# Substitutions in a minibinder against a DUF3237 protein

A protein surface built from strands and loops poses a mixed chemical problem. Its nonpolar groups favor burial, while its backbone and polar side chains give up water readily only when offered another partner. A helical binder has to meet both demands with side chains of suitable reach and shape. Here the target is a DUF3237 domain-containing protein from leotiomyceta, possibly a single domain of it, and the binder has 94 residues.

Target sequence: MAQHAPAPPTMTLIYSMEAKLGERFSLGSVPSGEERIVIPIVGGTFKGPRLSGKVLNLGADWRLTDAQGAIRPDARYNIQTDDGSFIYVMTEGLPPGPDGRTMLRGKFETSTNGTAAWLNDVAAVGVLTRNGTESVLIDMWQATPGL

Starting binder: GDDDADAIDALLRRFLPPEQVEQILEIARRVSSGNVAVLSEDELERRLEDLFLSFNYEAERRGASEEKIARLKAAEEKVAEIIIRLYREQRRRQ

Co-folded model of the target and the binder:
Amino acid sequence: MAQHAPAPPTMTLIYSMEAKLGERFSLGSVPSGEERIVIPIVGGTFKGPRLSGKVLNLGADWRLTDAQGAIRPDARYNIQTDDGSFIYVMTEGLPPGPDGRTMLRGKFETSTNGTAAWLNDVAAVGVLTRNGTESVLIDMWQATPGL
Amino acid sequence: GDDDADAIDALLRRFLPPEQVEQILEIARRVSSGNVAVLSEDELERRLEDLFLSFNYEAERRGASEEKIARLKAAEEKVAEIIIRLYREQRRRQ
């Protein structure tokens, strides 16, 4: 009869975000031989099924570029919901795929006493698309075990 | 059975893209066959509610009117009732 087949994770949207970028600067080659580039994250907005709000002007992408030109974003920044909850966002990115989109591993940290506390226990995956030179668009998805 | 799958499809197909309808149909098939990992009916309900909330938001982004979203939500409530009934029936067979 039928064998057990793994169920794919259920993916639900957390939010879609436009993150505004500031003027980048380079540290040059660092001890690993890669280039560290710092891109300030200076504002923006996000909206989703359960929360919406703004991107705070405190954070950056500390990305690495290797000798072959492969780019790996590494961002830490803060957002605030419309009801006032502060959320610390951490992402690690992969080099862009053939279509120019970047996959992000995502993690959240926020007060256990607030309305966004559920984010502390989310396994998150993001999809980042460039939006010109001044912003990026990020769709952040929650993965839960398949039903 | 097949009648339940047809009912779910009929309720949802005018509101949701085919891949979202198929996602719900697959859940229904797994529930009916006992191939779900959820520990309780309450957990299944919460998981369905979260998924439908995401679908509703995505429909809104596609330009669905407030009236269409209300009708989608009503259809989703009926679909949830079907899936919960299937879950209860499967548990009784075990």

Every structure and binding outcome described here is a computer prediction rather than a measurement. The starting binder has no reliably modelled position on the target. Each trial alters the parent sequence, meaning the best design so far, and is judged against it.

## Trial 1: Arg92→Ala

In the calculation, Arg92→Ala appears to be neutral for binding. It removes a long, positively charged side chain from helix 4, near the binder's C-terminus. Neither version settles into a trustworthy complex, so there are no contacts to compare. The parent sequence stays as it is.

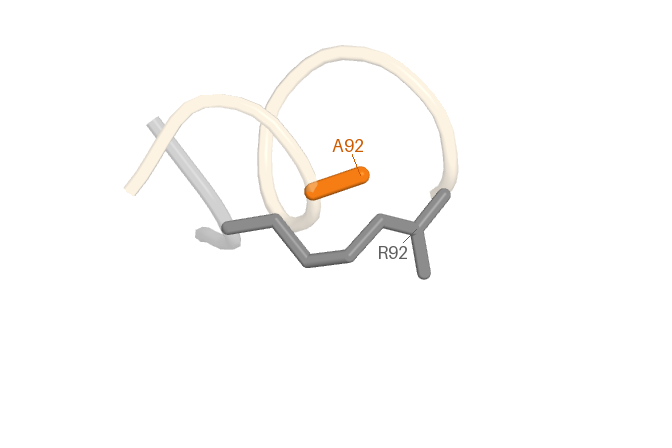
Binder Arg92→Ala, with no target residue near enough to draw; close-ups show the old side chain in gray, the new in orange and target residues in blue. Throughout, dashed lines are the polar contacts of just the one model drawn; the discussion ignores those that don't recur across predictions.

## Trial 2: Gln23→Ala

Compared with the parent sequence, the Gln23→Ala variant ranks lower for predicted binding. Alanine generally suits a helix, but it strips this helix 2 position of an amide able to form hydrogen bonds. The binder's placement is uncertain both before and after, so contacts cannot explain the decline. The substitution is dropped.

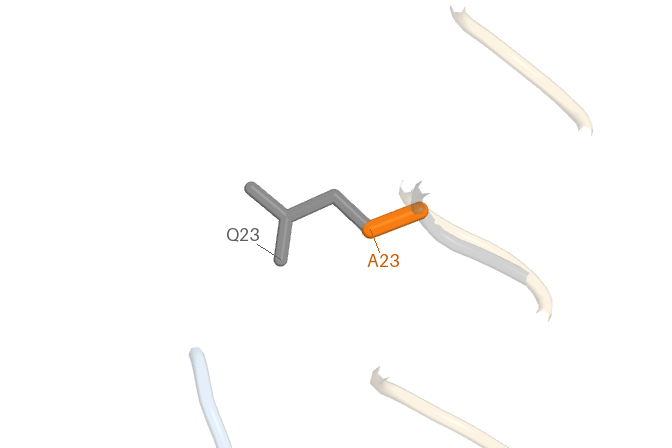
Binder Gln23→Ala, with the old binder laid onto the new pose and no target residue close enough to show.

## Trial 3: Gln23→Glu and Glu58→Gln

For Gln23→Glu together with Glu58→Gln, predicted affinity rises sharply. The pair in effect moves a negative charge from helix 3 to helix 2, and a defined complex now emerges. Binder Gln58 lies against target Trp141, while binder Glu23 only grazes target Thr10.

A neutral amide is cheaper to withdraw from water than a carboxylate, which may make glutamine the easier neighbor for an indole ring. Neither substitution is tested alone, however, so the gain belongs to the pair. Both enter the parent sequence.

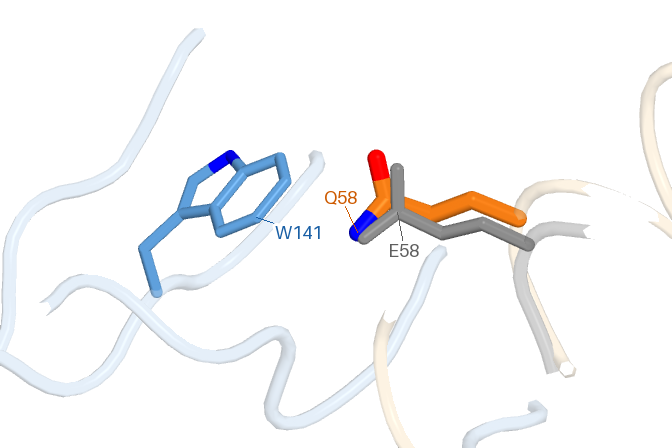
Binder Glu58→Gln, shown with target Trp141.

## Trial 4: Leu53→Glu

Once Leu53→Glu is made, the modelled interaction with the target is weakened. From helix 3, binder Leu53 rests against target Pro49 and Arg50, whereas glutamate keeps only the proline contact. A nearby arginine might seem to invite an acid, but no salt bridge appears. A plausible inference is that a charged group is a poor neighbor for the nonpolar proline ring. Leucine is retained.

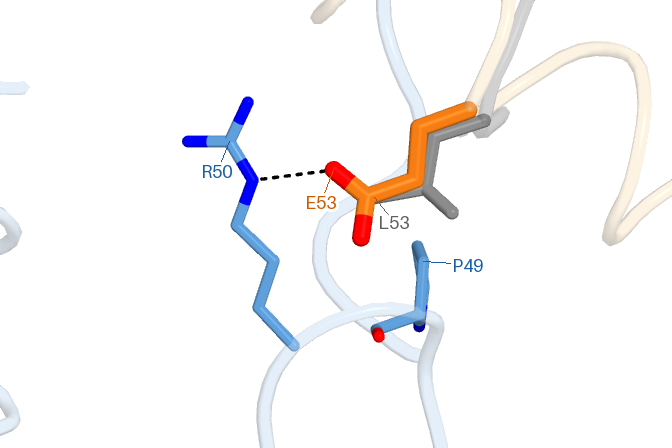
Binder Leu53→Glu beside target Pro49 and Arg50.

## Trial 5: Tyr57→Leu

With Tyr57→Leu applied, binding is expected to be reduced. Binder Tyr57, on helix 3, covers target Leu13, Lys47, Gly48 and Pro49 and makes a hydrogen bond to the Lys47 backbone. Leucine reaches the same residues without that bond, and binder Leu53 loses its packing on Pro49.

New salt bridges join binder Glu60 to target Lys47 and binder Arg61 to target Asp139, yet they do not make up the difference. A branched side chain probably fits this patch less well than a flat ring, since glycine leaves backbone exposed and proline pairs readily with aromatic faces. The parent sequence is unchanged.

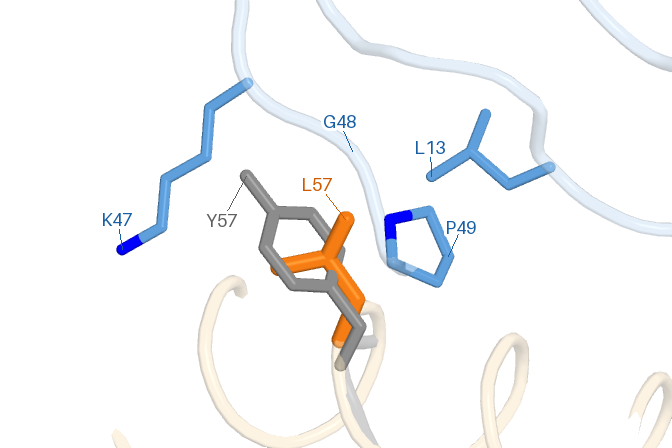
Binder Tyr57→Leu among target Leu13, Lys47, Gly48 and Pro49.

## Trial 6: Arg30→Phe and Arg47→Gln

According to the model, the combination of Arg30→Phe and Arg47→Gln appears to compromise binding severely. In the parent sequence, both arginines engage the end of the target chain. Binder Arg30, on helix 2, touches target Ala7 and hydrogen-bonds to the backbone of Leu147. Binder Arg47, on helix 3, hydrogen-bonds to target Thr10, Thr144 and the Pro145 backbone while lying against Leu147.

The variant has no dependable bound position. Phenylalanine's side chain cannot donate hydrogen bonds, and glutamine lacks arginine's reach and charge, so loss of this polar network is a likely cause. The share due to each substitution is unknown, and neither is kept.

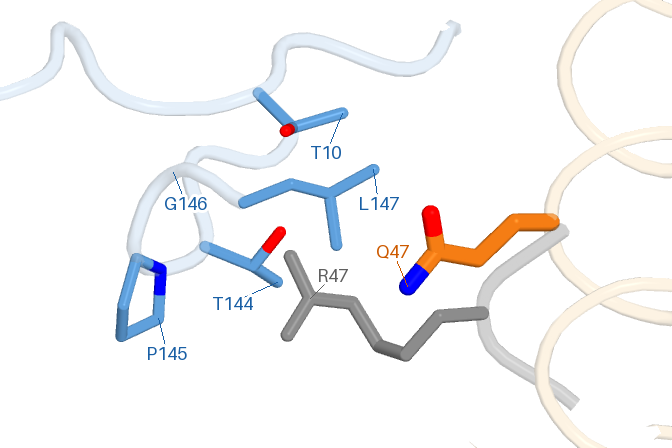
Binder Arg47→Gln with target Thr10, Thr144, Pro145, Gly146 and Leu147.

## Trial 7: Val36→Ile and Leu44→Val

Set against the parent sequence, the variant carrying Val36→Ile and Leu44→Val ranks lower for computed binding. Binder Val36, in a loop, and Leu44, on helix 3, both contact target Leu147. Ile36 still does, but the shorter Val44 has no persistent contact with the target. Binder Arg47 also loses its hydrogen bonds to target Thr10 and Thr144.

Loosened packing around Leu147 may unsettle the neighboring polar bonds, although the trial cannot separate the two substitutions. Both are discarded.

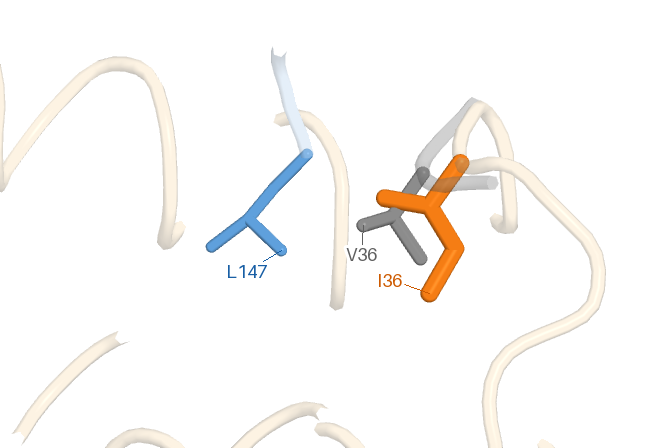
Binder Val36→Ile next to target Leu147.

## Trial 8: Glu23→Ile and Tyr57→Ile

For Glu23→Ile with Tyr57→Ile, predicted affinity falls steeply. Binder Glu23 has only a marginal contact with target Thr10, while Tyr57 spans target Leu13 and the Lys47–Pro49 stretch. After the change, the model can no longer place the binder with confidence.

Isoleucine lacks tyrosine's flat face, and its branching close to the backbone suits helices less well than leucine's shape does. Either property could contribute, as could the lost charge at position 23. The parent sequence stands.

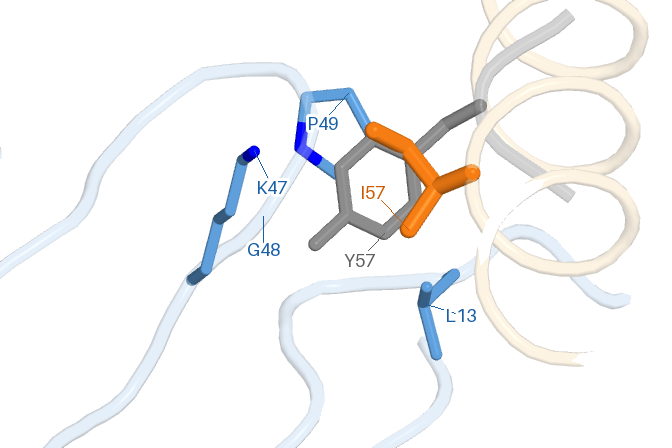
Binder Tyr57→Ile with target Leu13, Lys47, Gly48 and Pro49.

## Trial 9: Tyr57→Asp

When Tyr57→Asp is introduced, the predicted interaction is undermined. Of the patch that tyrosine covers, the short, charged aspartate reaches only target Pro49, and it forms no salt bridge with target Lys47. Binder Arg61 picks up a hydrogen bond to the Lys47 backbone, but binder Leu53 again loses its packing on the proline. The position seems to need broad nonpolar coverage, which a new polar bond nearby does not replace. Aspartate is not adopted.

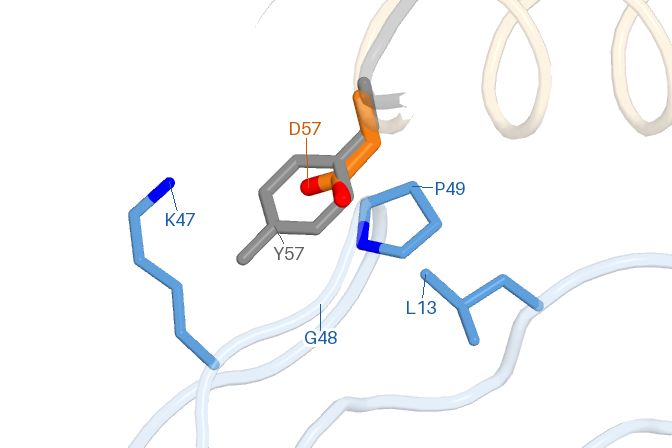
Binder Tyr57→Asp with target Leu13, Lys47, Gly48 and Pro49.

## Trial 10: Tyr57→Phe

With Tyr57→Phe in place, binding is predicted to be enhanced. Phenylalanine preserves the packing against target Leu13, Lys47, Gly48 and Pro49 and gives up the hydrogen bond to the Lys47 backbone.

Because the two residues differ only by a hydroxyl, this comparison is especially informative. The hydroxyl's bond may not repay the cost of taking it out of water, or it may constrain how the ring sits. Together with the leucine and aspartate results, this points to the aromatic ring as the useful feature. Phe57 joins the parent sequence.

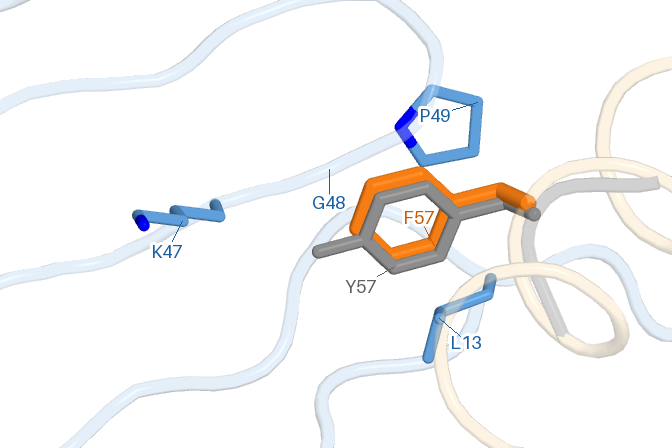
Binder Tyr57→Phe against target Leu13, Lys47, Gly48 and Pro49.

## Trial 11: Ser54→Tyr

In the prediction, Ser54→Tyr appears to damage binding badly. Binder Ser54, on helix 3, sits against target Thr12 and hydrogen-bonds to the backbone of Leu13. The tyrosine variant yields no credible complex.

Serine can make such a bond only where the helix closely approaches the target strand. Tyrosine carries its hydroxyl much farther out, on a bulky ring that probably has no room here. Serine stays.

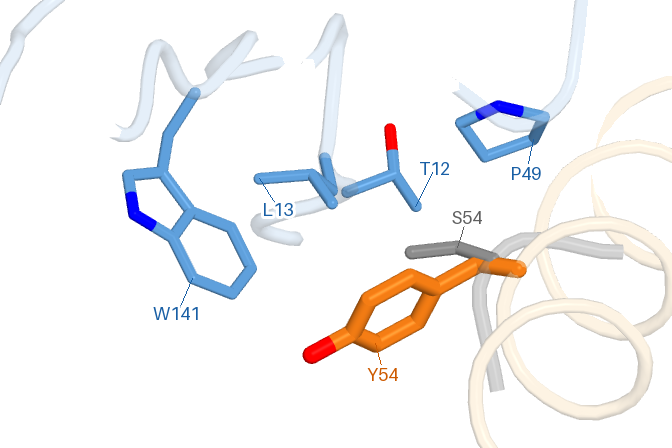
Binder Ser54→Tyr with target Thr12, Leu13, Pro49 and Trp141.

## Trial 12: Ser33→Ala and Val36→Leu

Relative to the parent sequence, the variant with Ser33→Ala and Val36→Leu ranks higher for predicted binding. Binder position 33, on helix 2, makes no lasting target contact as either residue. Leu36 packs against target Leu147, as valine does, and binder Arg47 loses its hydrogen bond to target Thr10.

These contacts do not account for the improvement. Leucine's longer reach might fit Leu147 better, and alanine might steady the helix, but neither effect is isolated. Both substitutions are carried forward.

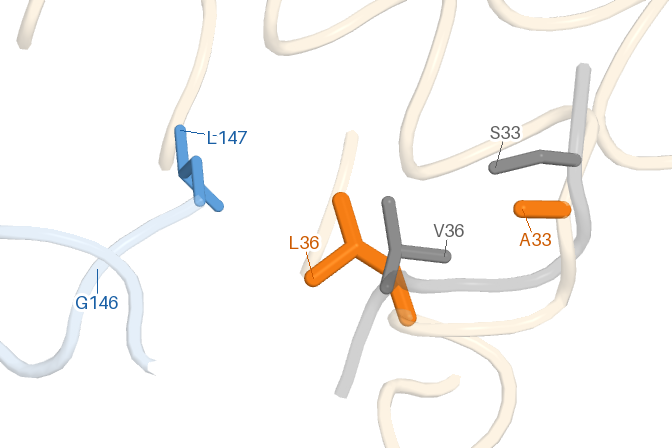
Binder Val36→Leu and Ser33→Ala, shown with target Gly146 and Leu147.

## Trial 13: Leu53→Glu

For Leu53→Glu in the updated parent sequence, computed affinity goes down. Binder Leu53 now only brushes target Pro49, and glutamate makes similarly faint contact with Pro49 and Arg50. Lost packing therefore explains little. The recurring penalty may instead reflect a charge at the rim of a nonpolar patch with no salt bridge to offset it. Leucine remains.

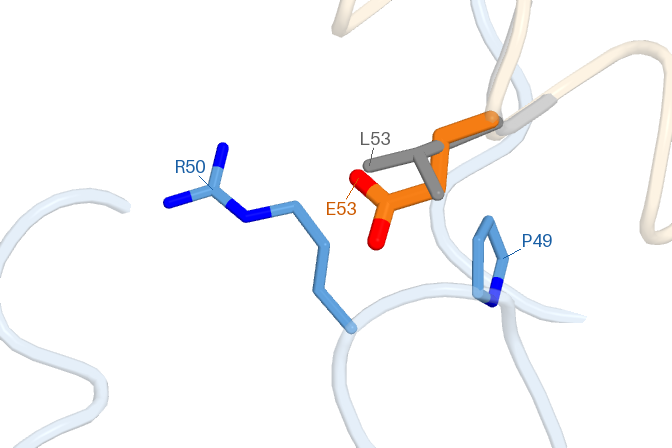
Binder Leu53→Glu near target Pro49 and Arg50.

## Trial 14: Phe57→Tyr

Once Phe57→Tyr is made, the modelled interaction is weaker. The ring still covers target Leu13, Lys47, Gly48 and Pro49, and the hydrogen bond to the Lys47 backbone returns. This reversal agrees with trial 10, now with Ala33 and Leu36 present: an added hydrogen bond need not be a net gain. The parent sequence keeps phenylalanine.

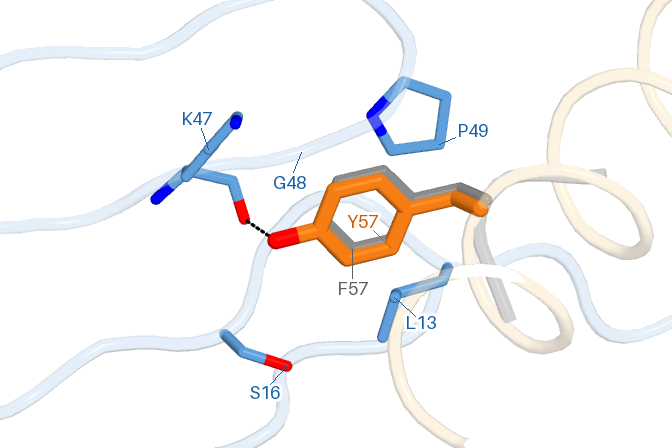
Binder Phe57→Tyr with target Leu13, Ser16, Lys47, Gly48 and Pro49.

## Trial 15: Ala37→Leu

With Ala37→Leu applied, predicted binding is essentially maintained. This binder loop position adjoins Leu36, yet neither alanine nor leucine engages the target consistently. Extra nonpolar surface presumably offers little when it has no partner to bury. The substitution is not taken up.

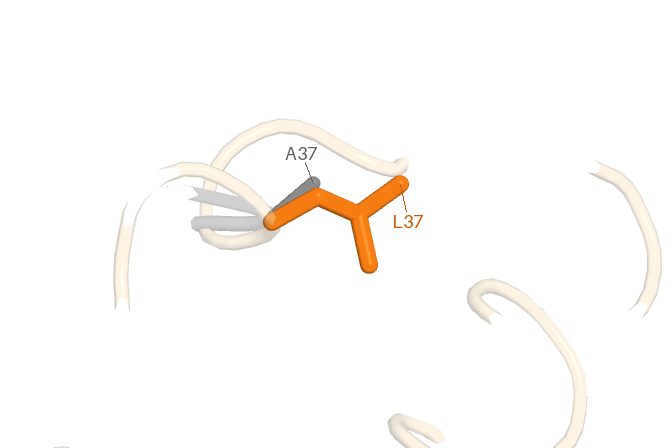
Binder Ala37→Leu, with no target residue within drawing range.

## Trial 16: Glu22→Gln and Leu53→Glu

By the model's estimate, Glu22→Gln combined with Leu53→Glu appears to impair binding. Binder position 22, on helix 2, has no stable target contact in either form. Glu53 again just skims target Pro49 and Arg50, where leucine lightly touches the proline.

The pair leaves the binder's net charge unchanged, but this does not rescue the variant. Since Leu53→Glu alone is unfavorable in this same parent sequence, it is the likelier cause. Neither substitution is kept.

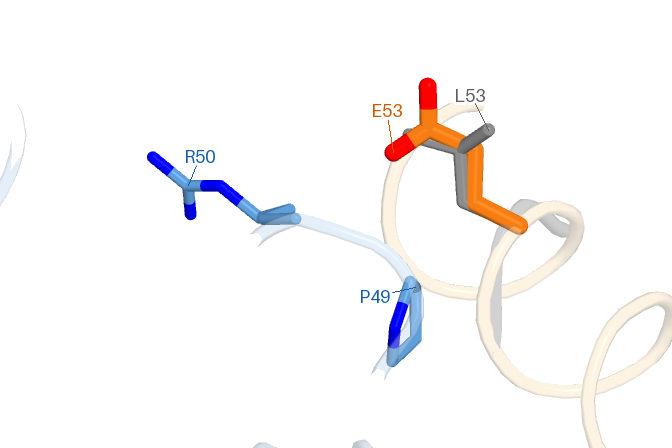
Binder Leu53→Glu alongside target Pro49 and Arg50.

## The resulting design

The best design is the one from trial 12, carrying Gln23→Glu, Ser33→Ala, Val36→Leu, Tyr57→Phe and Glu58→Gln. Its predicted binding is far better than that of the starting binder, and its interface is modelled with confidence.

Final binder: GDDDADAIDALLRRFLPPEQVEEILEIARRVSAGNLAVLSEDELERRLEDLFLSFNFQAERRGASEEKIARLKAAEEKVAEIIIRLYREQRRRQ

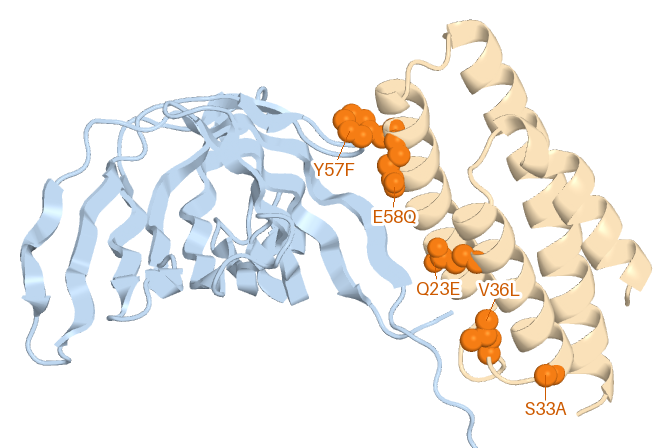
The whole final complex, with the target in pale blue, the binder in pale orange and side chains that differ from the start as orange spheres.

## What this target wants from a binder

Along helix 3, the predictions favor an aromatic ring without a hydroxyl at binder position 57, covering target Leu13, Lys47, Gly48 and Pro49. They favor a small hydrogen-bonding serine at 54, against target Thr12 and the Leu13 backbone, and leucine over glutamate at 53. Neutral Gln58 meets target Trp141, although its benefit is seen only together with Glu23.

At the end of the target chain, the favored arrangement surrounds Leu147 with binder Ile27, Leu36, Arg30 and Arg47. The arginines supply both packing and long-reaching hydrogen-bond donors, Arg30 to the Leu147 backbone and Arg47 to Thr144 and the Pro145 backbone.

The predictions argue against bulk at 54, an acid at 53, and aliphatic or acidic replacements for the ring at 57. They also disfavor replacing both arginines at once, or shortening Leu44 alongside Val36→Ile. Across these trials, a well-fitted nonpolar surface and the existing arginine and serine bonds seem to matter more than additional polar contacts.